Reading a binder interface one replacement at a time: a small designed protein on the IrrE N-terminal-like domain

The target is the IrrE N-terminal-like domain-containing protein. The binder, a 91-residue minibinder, covers a largely greasy patch of its helices, bordered by more polar loops and by the strand-like stretch near the target's N-terminus. The structures and the binding outcomes described here are all computed estimates, and only experiments could confirm them.

Target sequence: MTVNICGIPHKVIECEDNFNIDTHFGMIDYAKCEIKINKDLTEQGKKETICHEMVHGILVHLGYEEYSQNEQFVQALGNAIYQGFEIKEN
Starting binder sequence: SDEYDSEKFSENTAKMLKKQAKQLKQKAEKTTDPSAKDKLKKEIIIQFEIIEKVFQILLENTYDSKKEKAKIFFKNNQDVLYKAYQEILSQ

A model of the two together, with the target as the first chain:
């Protein structure tokens, strides 16, 4: 599965939850253009996590890195997006 | 899919965005120094611009058959934020 972030395709990869982060849900790797998500999440949890990581990616690519580091802001926006949008698969 | 109740979803999302707008309003009301209040109002404007840009980009990534529903959802949430923004700026 691939998602576009500001015209750049990112591969969605299902992995074990060891991402070197505390959340255990997902992460975005800007250098590899990958979104890694925990493979053990429910189907809804995976989709919500993809939206969350896409918000991180969009904010960074637009130059709003400070807002991308605000997890409360990203989580609120990502949750709103997951519930209002159905992201196209490439 | 029919996995999510769209009316309950819209209500919950609107509630979350209203809570965010209320927190911004409360912070602006606590700020008495005019220069600091002006900086906070500018920050609020930037946050609304970011939210709008993110929604627009994600709308472009939504299936064509779902775009009208997503536009209505975005518009409803934008109106909530816009009203809170106008209240802050009119103070």
């Amino acid at each position: 599965m691939t998602v576009n972030i500001c015209g750049i395709p990112h591969k969605v990869i299902e992995c074990e939850d060891n991402f070197n982060i505390d959340t255990h849900f997902g992460m975005i790797d800007y250098a590899k253009c990958e979104i890694k998500i925990n493979k053990d999440l429910t189907e809804q949890g995976k989709k919500e996590t993809i939206c969350h990581e896409m918000v991180h990616g969009i904010l960074v690519h637009l130059g709003y890195e400070e807002y991308s580091q605000n997890e409360q802001f990203v989580q609120a926006l990502g949750n709103a997006i997951y519930q209002g949008f159905e992201i196209k698969e490439n | 899919s029919d996995e999510y109740d769209s009316e309950k979803f819209s209500e919950n999302t609107a509630k979350m965005l209203k809570k965010q707008a209320k927190q911004l309003k409360q912070k602006a009301e606590k700020t008495t120094d005019p220069s600091a209040k002006d900086k906070l109002k500018k920050e609020i404007i930037i946050q609304f611009e970011i939210i709008e840009k993110v929604f627009q980009i994600l709308l472009e990534n939504t299936y064509d058959s779902k775009k009208e529903k997503a536009k209505i959802f975005f518009k409803n949430n934008q109106d909530v934020l816009y009203k809170a923004y106008q209240e802050i700026l009119s103070q």

In the starting model, the middle of the binder's second helix (I50, I51, V54, F55, I57, L58) lay against target residues including I58, L62, Y67, F73, L77, I81 and F85. The binder's first helix sat near the target's A76, N79 and A80, and its third helix reached the target's F85 and E86. Around the turn after helix 2, the backbones of the binder's N61 and Y63 paired with those of the target's K88 and E86. Each variant below changed the working design, which was replaced only when a variant was predicted to bind better.

The first variant combined E43I+L58H, both in helix 2. E43 had hydrogen-bonded to the target's Y67, while L58 had nestled among the target's I58, I81 and F85. This variant was predicted to be a poorer binder than the working design, which stayed as it was. The model gave no reliable placement for either new side chain. Histidine is more polar than leucine and may suit that greasy pocket less well, but the pair can't be separated.

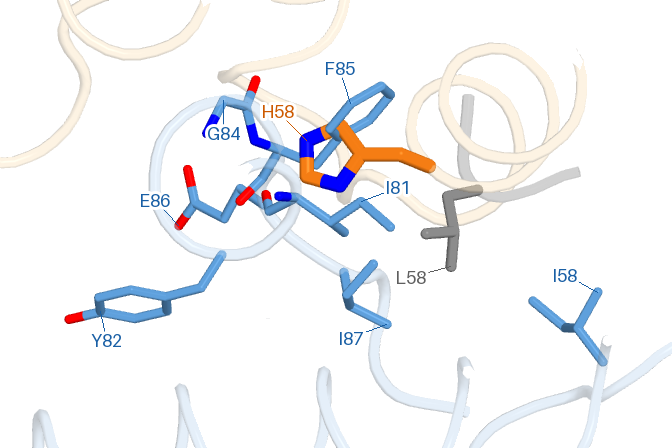
L58H in the binder, laid onto the earlier design's pose, with the target's I58, I81 and F85 among the residues drawn; the old side chain is gray, the new one orange and the target blue. Here and below, any dashes link polar atoms that lie close in one sampled model; the text goes by what most predictions agree on, which may be fewer bonds.

The next variant was N61E, at the end of helix 2, where N61 had met the target only through backbone pairing with K88. Predicted affinity after N61E stood far above that of the working design, so E61 was carried forward. The backbone pairing remained, and the E61 side chain now hydrogen-bonded to the target's N4 and rested against it. Nearby, the binder's Y63 gained contact with the target's I87 and a side-chain hydrogen bond to the backbone of E89. Glutamate's longer side chain probably helped it reach N4.

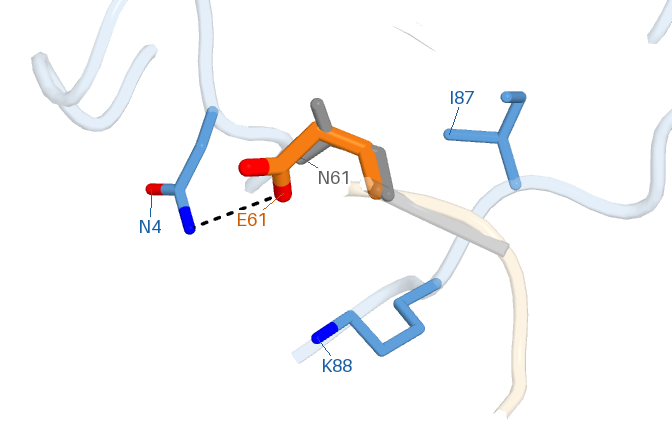
N61E in the binder, beside the target's N4, I87 and K88.

Q20S+A70L came next. Q20, in helix 1, had lain against the target's F73, and A70, in helix 3, against the target's F85. The predicted outcome, set against the working design, was a large loss, and neither replacement was kept. No dependable contacts could be read for S20 or L70. Leucine is bulkier than alanine and may have crowded the F85 contact, though the shorter serine could equally have contributed.

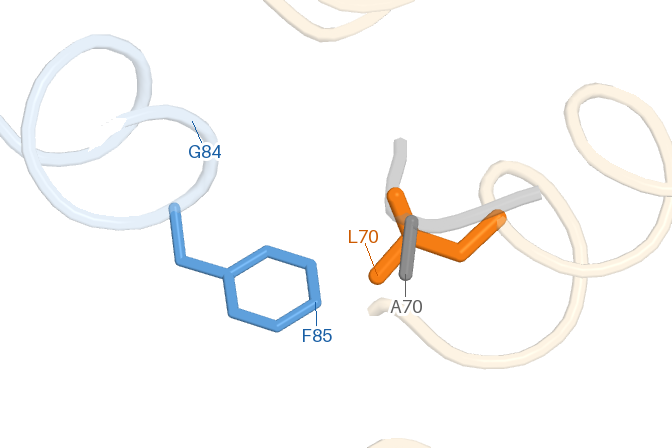
A70L in the binder, beside the target's G84 and F85.

F73Y changed a helix 3 residue whose ring had covered the target's A80, G84 and F85. The Y73 variant seemed, by prediction, to bind the target more strongly than the working design, and Y73 was kept. The new side chain hydrogen-bonded to the backbone of the target's A80 while still lying against G84 and F85, and it also touched Q83. Tyrosine probably helped by adding a polar hydroxyl to an aromatic ring that already fitted.

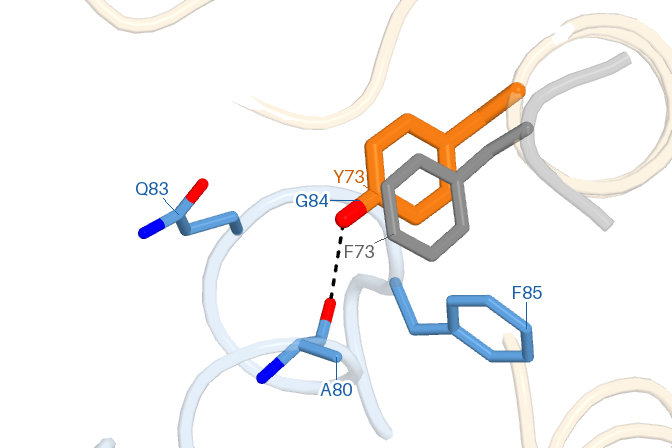
F73Y in the binder, beside the target's A80, Q83, G84 and F85.

Y63H altered the loop after helix 2. Y63 paired through its backbone with the target's E86, lay along E86, I87 and K88, and hydrogen-bonded through its side chain to the backbone of E89. With H63 in place, predicted binding fell, and Y63 was retained. The backbone pairing survived, as did contact with K88, but the side chain's contacts with E86, I87 and E89 were gone. Histidine's smaller ring probably covered less of this edge.

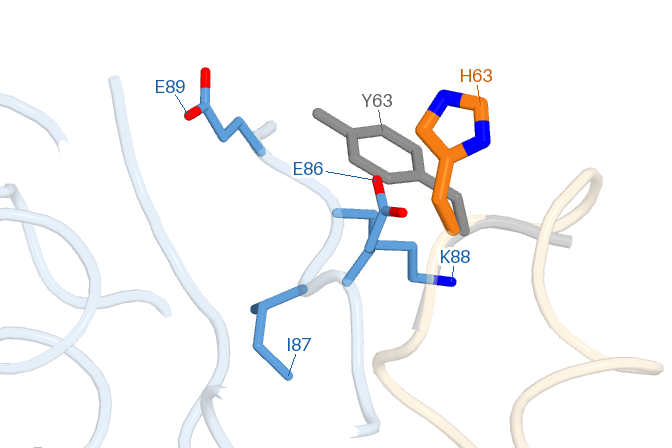
Y63H in the binder, beside the target's E86, I87, K88 and E89.

L17V+I46V trimmed two greasy side chains. L17, in helix 1, had sat against the target's A76 and L77, while I46, in helix 2, made only slight contact with Y67. The variant was expected to be a poorer binder than the working design, so both original residues stayed. V17 held no lasting contact with the target, V46 still only grazed Y67, and the binder's Q20 lost its contacts with the target's Q72 and F73. The shorter valine at 17 may have left a gap, although the two replacements were tested only together.

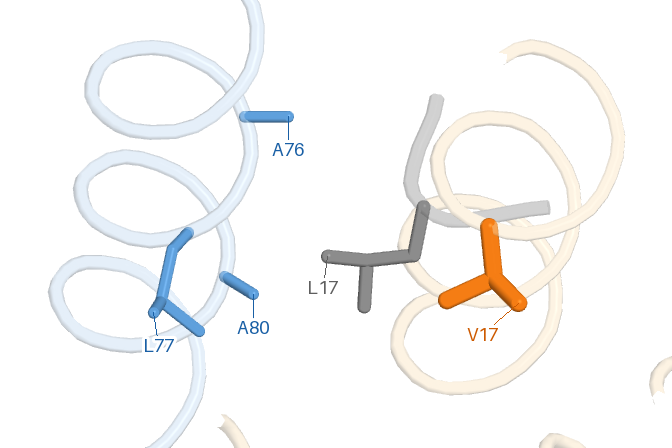
L17V in the binder, beside the target's A76, L77 and A80.

V54R placed a long, charged side chain in the middle of helix 2, where V54 had touched the target's I58 and L77. Predicted affinity after V54R stood far below that of the working design, and V54 was kept. The model offered no trustworthy position for R54. A positive charge facing such greasy neighbors is a likely cause.

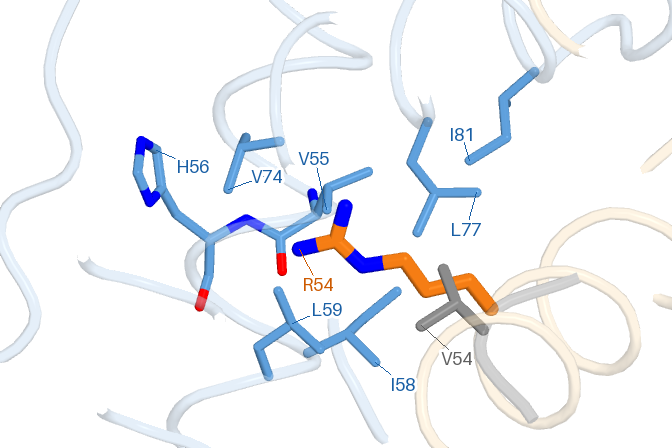
V54R in the binder, laid onto the earlier design's pose, with the target's I58, L77 and I81 among the residues drawn.

L17I+E43V returned to two positions already met. L17 still touched the target's A76 and L77, and E43 both hydrogen-bonded to Y67 and lay against it. Compared with the working design, the predicted outcome was a large loss, and the pair was dropped. I17 kept no lasting contact, V43 only brushed Y67, and the binder's Q20 and Q47 both lost contact with the target's F73. Valine's side chain cannot form the hydrogen bond that glutamate made, which may explain part of the loss.

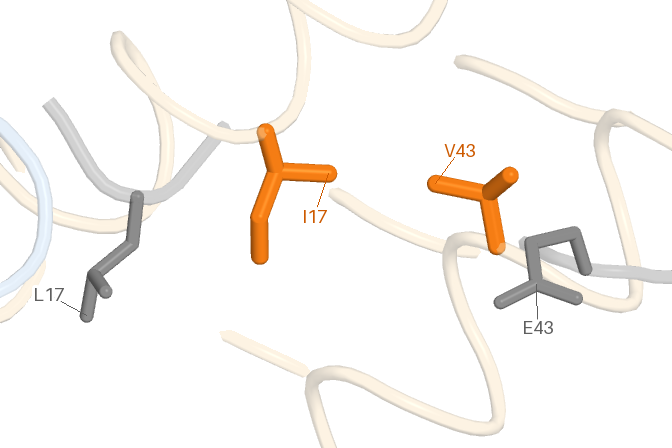
L17I and E43V in the binder, with the old binder laid onto the new pose; no target residue lies close enough to be drawn.

N12K+L58F joined a helix 1 residue that had no lasting contact with the target to L58, which lay among the target's M54, I58, I81, F85 and I87. This variant seemed, in the model, to bind more strongly than the working design, and both replacements were carried forward. K12 still made no lasting contact. F58 kept all of L58's neighbors and added V55. The larger aromatic side chain probably filled the greasy pocket more fully, though N12K was never tested separately.

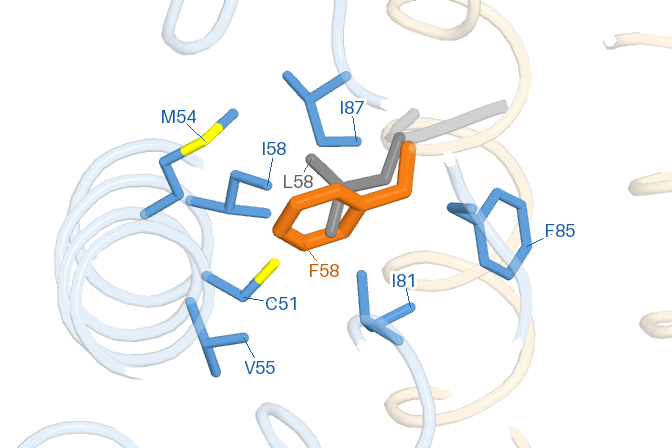
L58F in the binder, beside the target's C51, M54, V55, I58, I81, F85 and I87.

Y63T tried a small polar residue in place of the tyrosine that ran along the target's E86, I87 and K88 and bonded to the backbone of E89. With T63 in place, predicted binding stayed about level, and the working design kept Y63. T63 preserved the backbone pairing with E86 and added another hydrogen bond to that residue, but lost I87 and E89. Elsewhere, the binder's K66 lost its salt bridge with E86, while the backbone of E60 gained a hydrogen bond to K88. These gains and losses may have roughly cancelled.

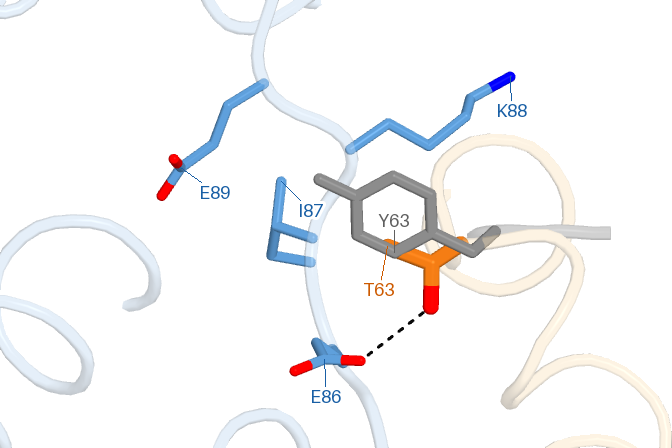
Y63T in the binder, beside the target's E86, I87, K88 and E89.

S1N replaced the first residue of the binder, in a loop with no lasting contact with the target. The variant was predicted to be about as good a binder as the working design, which was left unchanged. N1 made no lasting contact either, so a small polar swap here probably had little to act on.

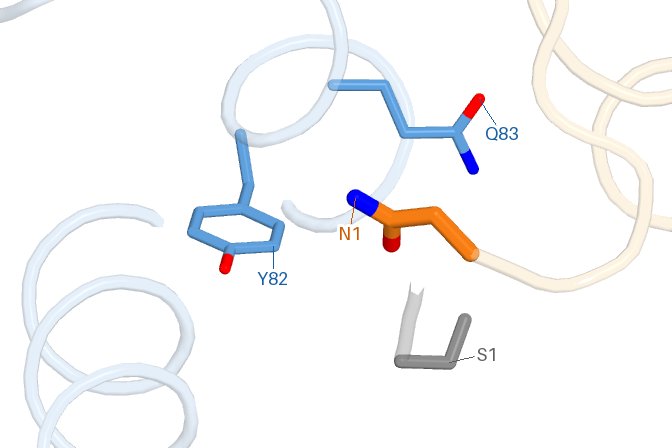
S1N in the binder, with the target's Y82 and Q83 drawn.

M16Q+L59I paired a helix 1 residue touching the target's A76 with a helix 2 residue lying against F85. Predicted affinity after the two replacements stood far below that of the working design, and neither was adopted. Q16 still touched A76, while I59 made only slight contact with F85. Glutamine's greater polarity may have hurt, but these modest contact changes don't account for so large a drop.

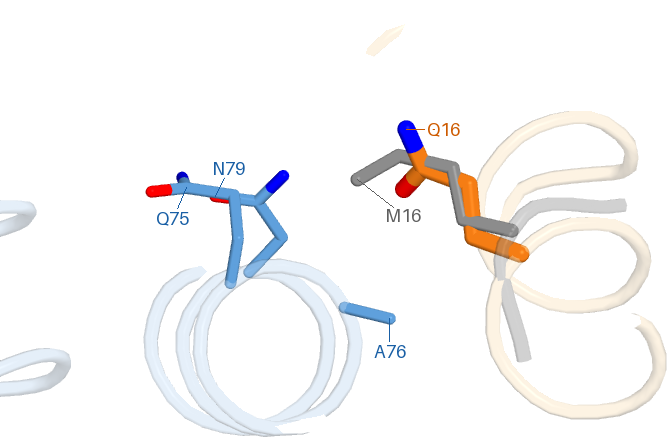
M16Q in the binder, beside the target's Q75, A76 and N79.

Q47R changed a helix 2 residue that bridged the target's Y67 and F73. The predicted outcome, relative to the working design, was a large loss, and Q47 remained. R47 kept F73 but lost Y67, and the whole binder settled differently: its Y4 gained contacts with the target's I81, G84 and F85, while L17 lost A76 and L77. Arginine's extra size and charge were probably hard to accommodate here.

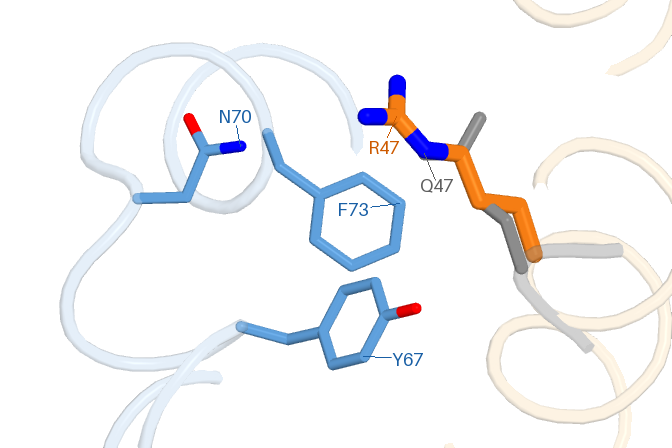
Q47R in the binder, beside the target's Y67, N70 and F73.

E43D kept the negative charge but shortened the side chain that hydrogen-bonded to the target's Y67 and lay against it. The D43 variant seemed, by prediction, to bind less strongly than the working design, so E43 stayed. D43 lost the hydrogen bond and made only slight contact with Y67. Aspartate was probably too short to hold that partner.

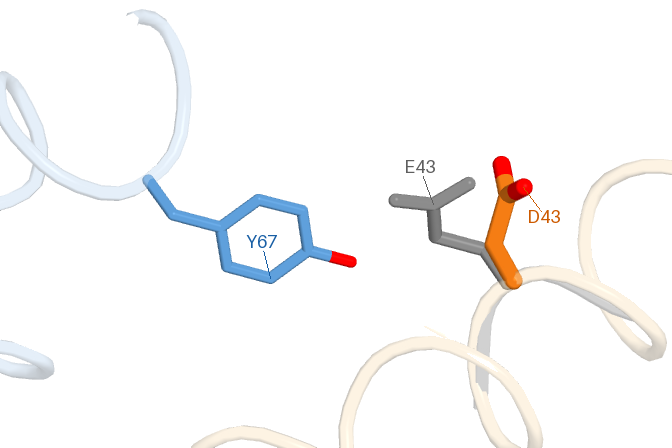
E43D in the binder, beside the target's Y67.

F9R changed a loop residue that only grazed the target's Q83. With R9 in place, predicted binding fell, and F9 was retained. Yet R9 gained a side-chain hydrogen bond to the backbone of Q83 and fuller contact with that residue, while the binder's Q20 lost its hydrogen bond to N70. The contacts alone don't clearly explain the result.

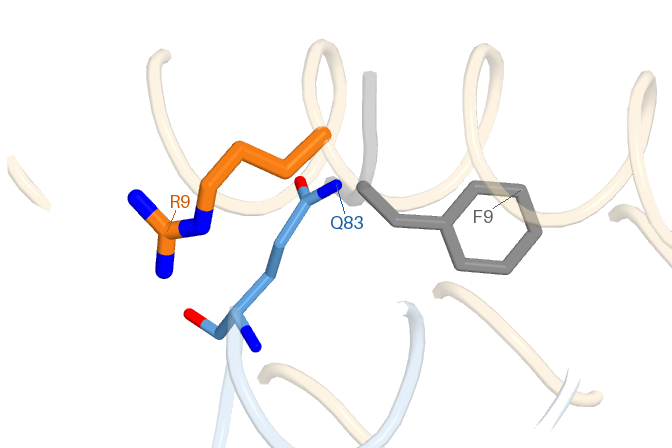
F9R in the binder, beside the target's Q83.

Q20E+D79A joined a helix 1 residue, hydrogen-bonded to the target's N70 and lying against Q72 and F73, to a helix 3 residue without lasting contact. The variant was predicted to bind about as well as the working design, which was not changed. E20 kept N70 and F73 but lost Q72, and A79 still made no lasting contact. Glutamate is close to glutamine in size and can also hydrogen-bond, which may be why little changed.

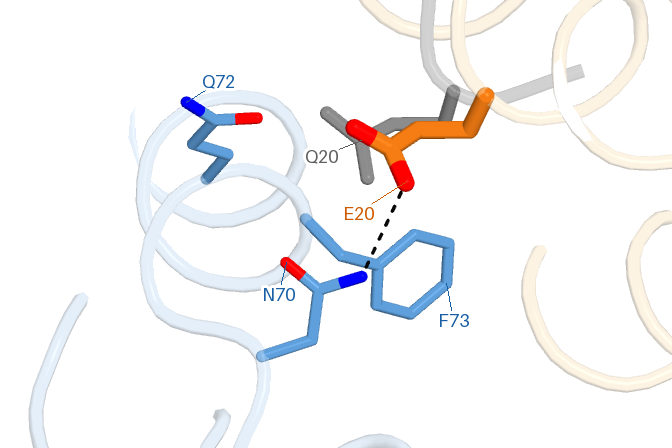
Q20E in the binder, beside the target's N70, Q72 and F73.

Y63F removed only the hydroxyl from the tyrosine that bonded to the backbone of the target's E89 and lay along E86, I87 and K88. Predicted affinity after Y63F stood far below that of the working design, and Y63 was kept. F63 touched F85, E86 and I87, but the backbone pairing with E86 was lost, as was the bond to E89. The neighboring E61 also gave up N4 and its pairing with K88, moving to C6. Phenylalanine's lack of a polar group probably suited this edge poorly.

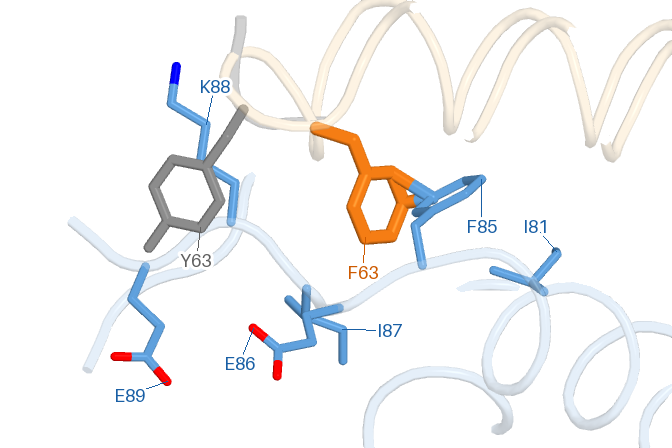
Y63F in the binder, with the target's F85, E86, I87, K88 and E89 among the residues drawn.

The best design overall was therefore the starting binder with N61E, F73Y, N12K and L58F, and it was predicted to bind far better than the start.

Final binder sequence: SDEYDSEKFSEKTAKMLKKQAKQLKQKAEKTTDPSAKDKLKKEIIIQFEIIEKVFQIFLEETYDSKKEKAKIYFKNNQDVLYKAYQEILSQ

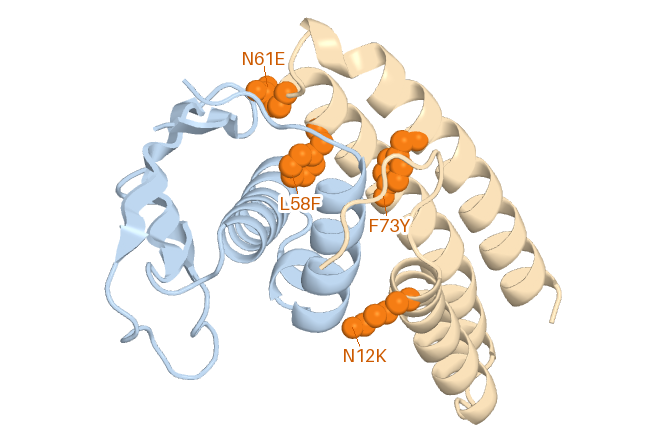
The whole final complex, with the target pale blue, the binder pale orange, and the side chains that differ from the start shown as orange spheres.

The predictions favor a binder that treats this target as a greasy center with polar edges. Facing I58, L77, I81 and F85, they favor greasy side chains in the middle of helix 2: valine at 54, where arginine did very badly, and a large aromatic at 58, though phenylalanine there was tested only alongside N12K. Leucine at 17 also looks worth keeping, since valine and isoleucine both lost its contacts, each in a pair that fared worse.

At the edges, reach and polarity seem to matter. Position 43 favors glutamate for Y67: aspartate alone fared worse, as did the pairs containing isoleucine or valine. Position 61 favors glutamate, which reaches N4, and position 73 favors tyrosine, which joins ring contact to a hydrogen bond with the backbone of A80. Position 47 favors glutamine over arginine. At 20, glutamate appeared tolerable in its pair, while serine appeared only in a pair that did much worse. At 63, tyrosine and threonine came out about level, histidine worse and phenylalanine much worse, so the safest reading is to keep a hydroxyl-bearing side chain and the backbone pairing with E86.

The things to avoid are charge in the greasy center, shortened side chains at positions 17 and 43, and, more tentatively, extra bulk at position 70 beside F85. F9R adds a caution: a new hydrogen bond does not guarantee better predicted binding.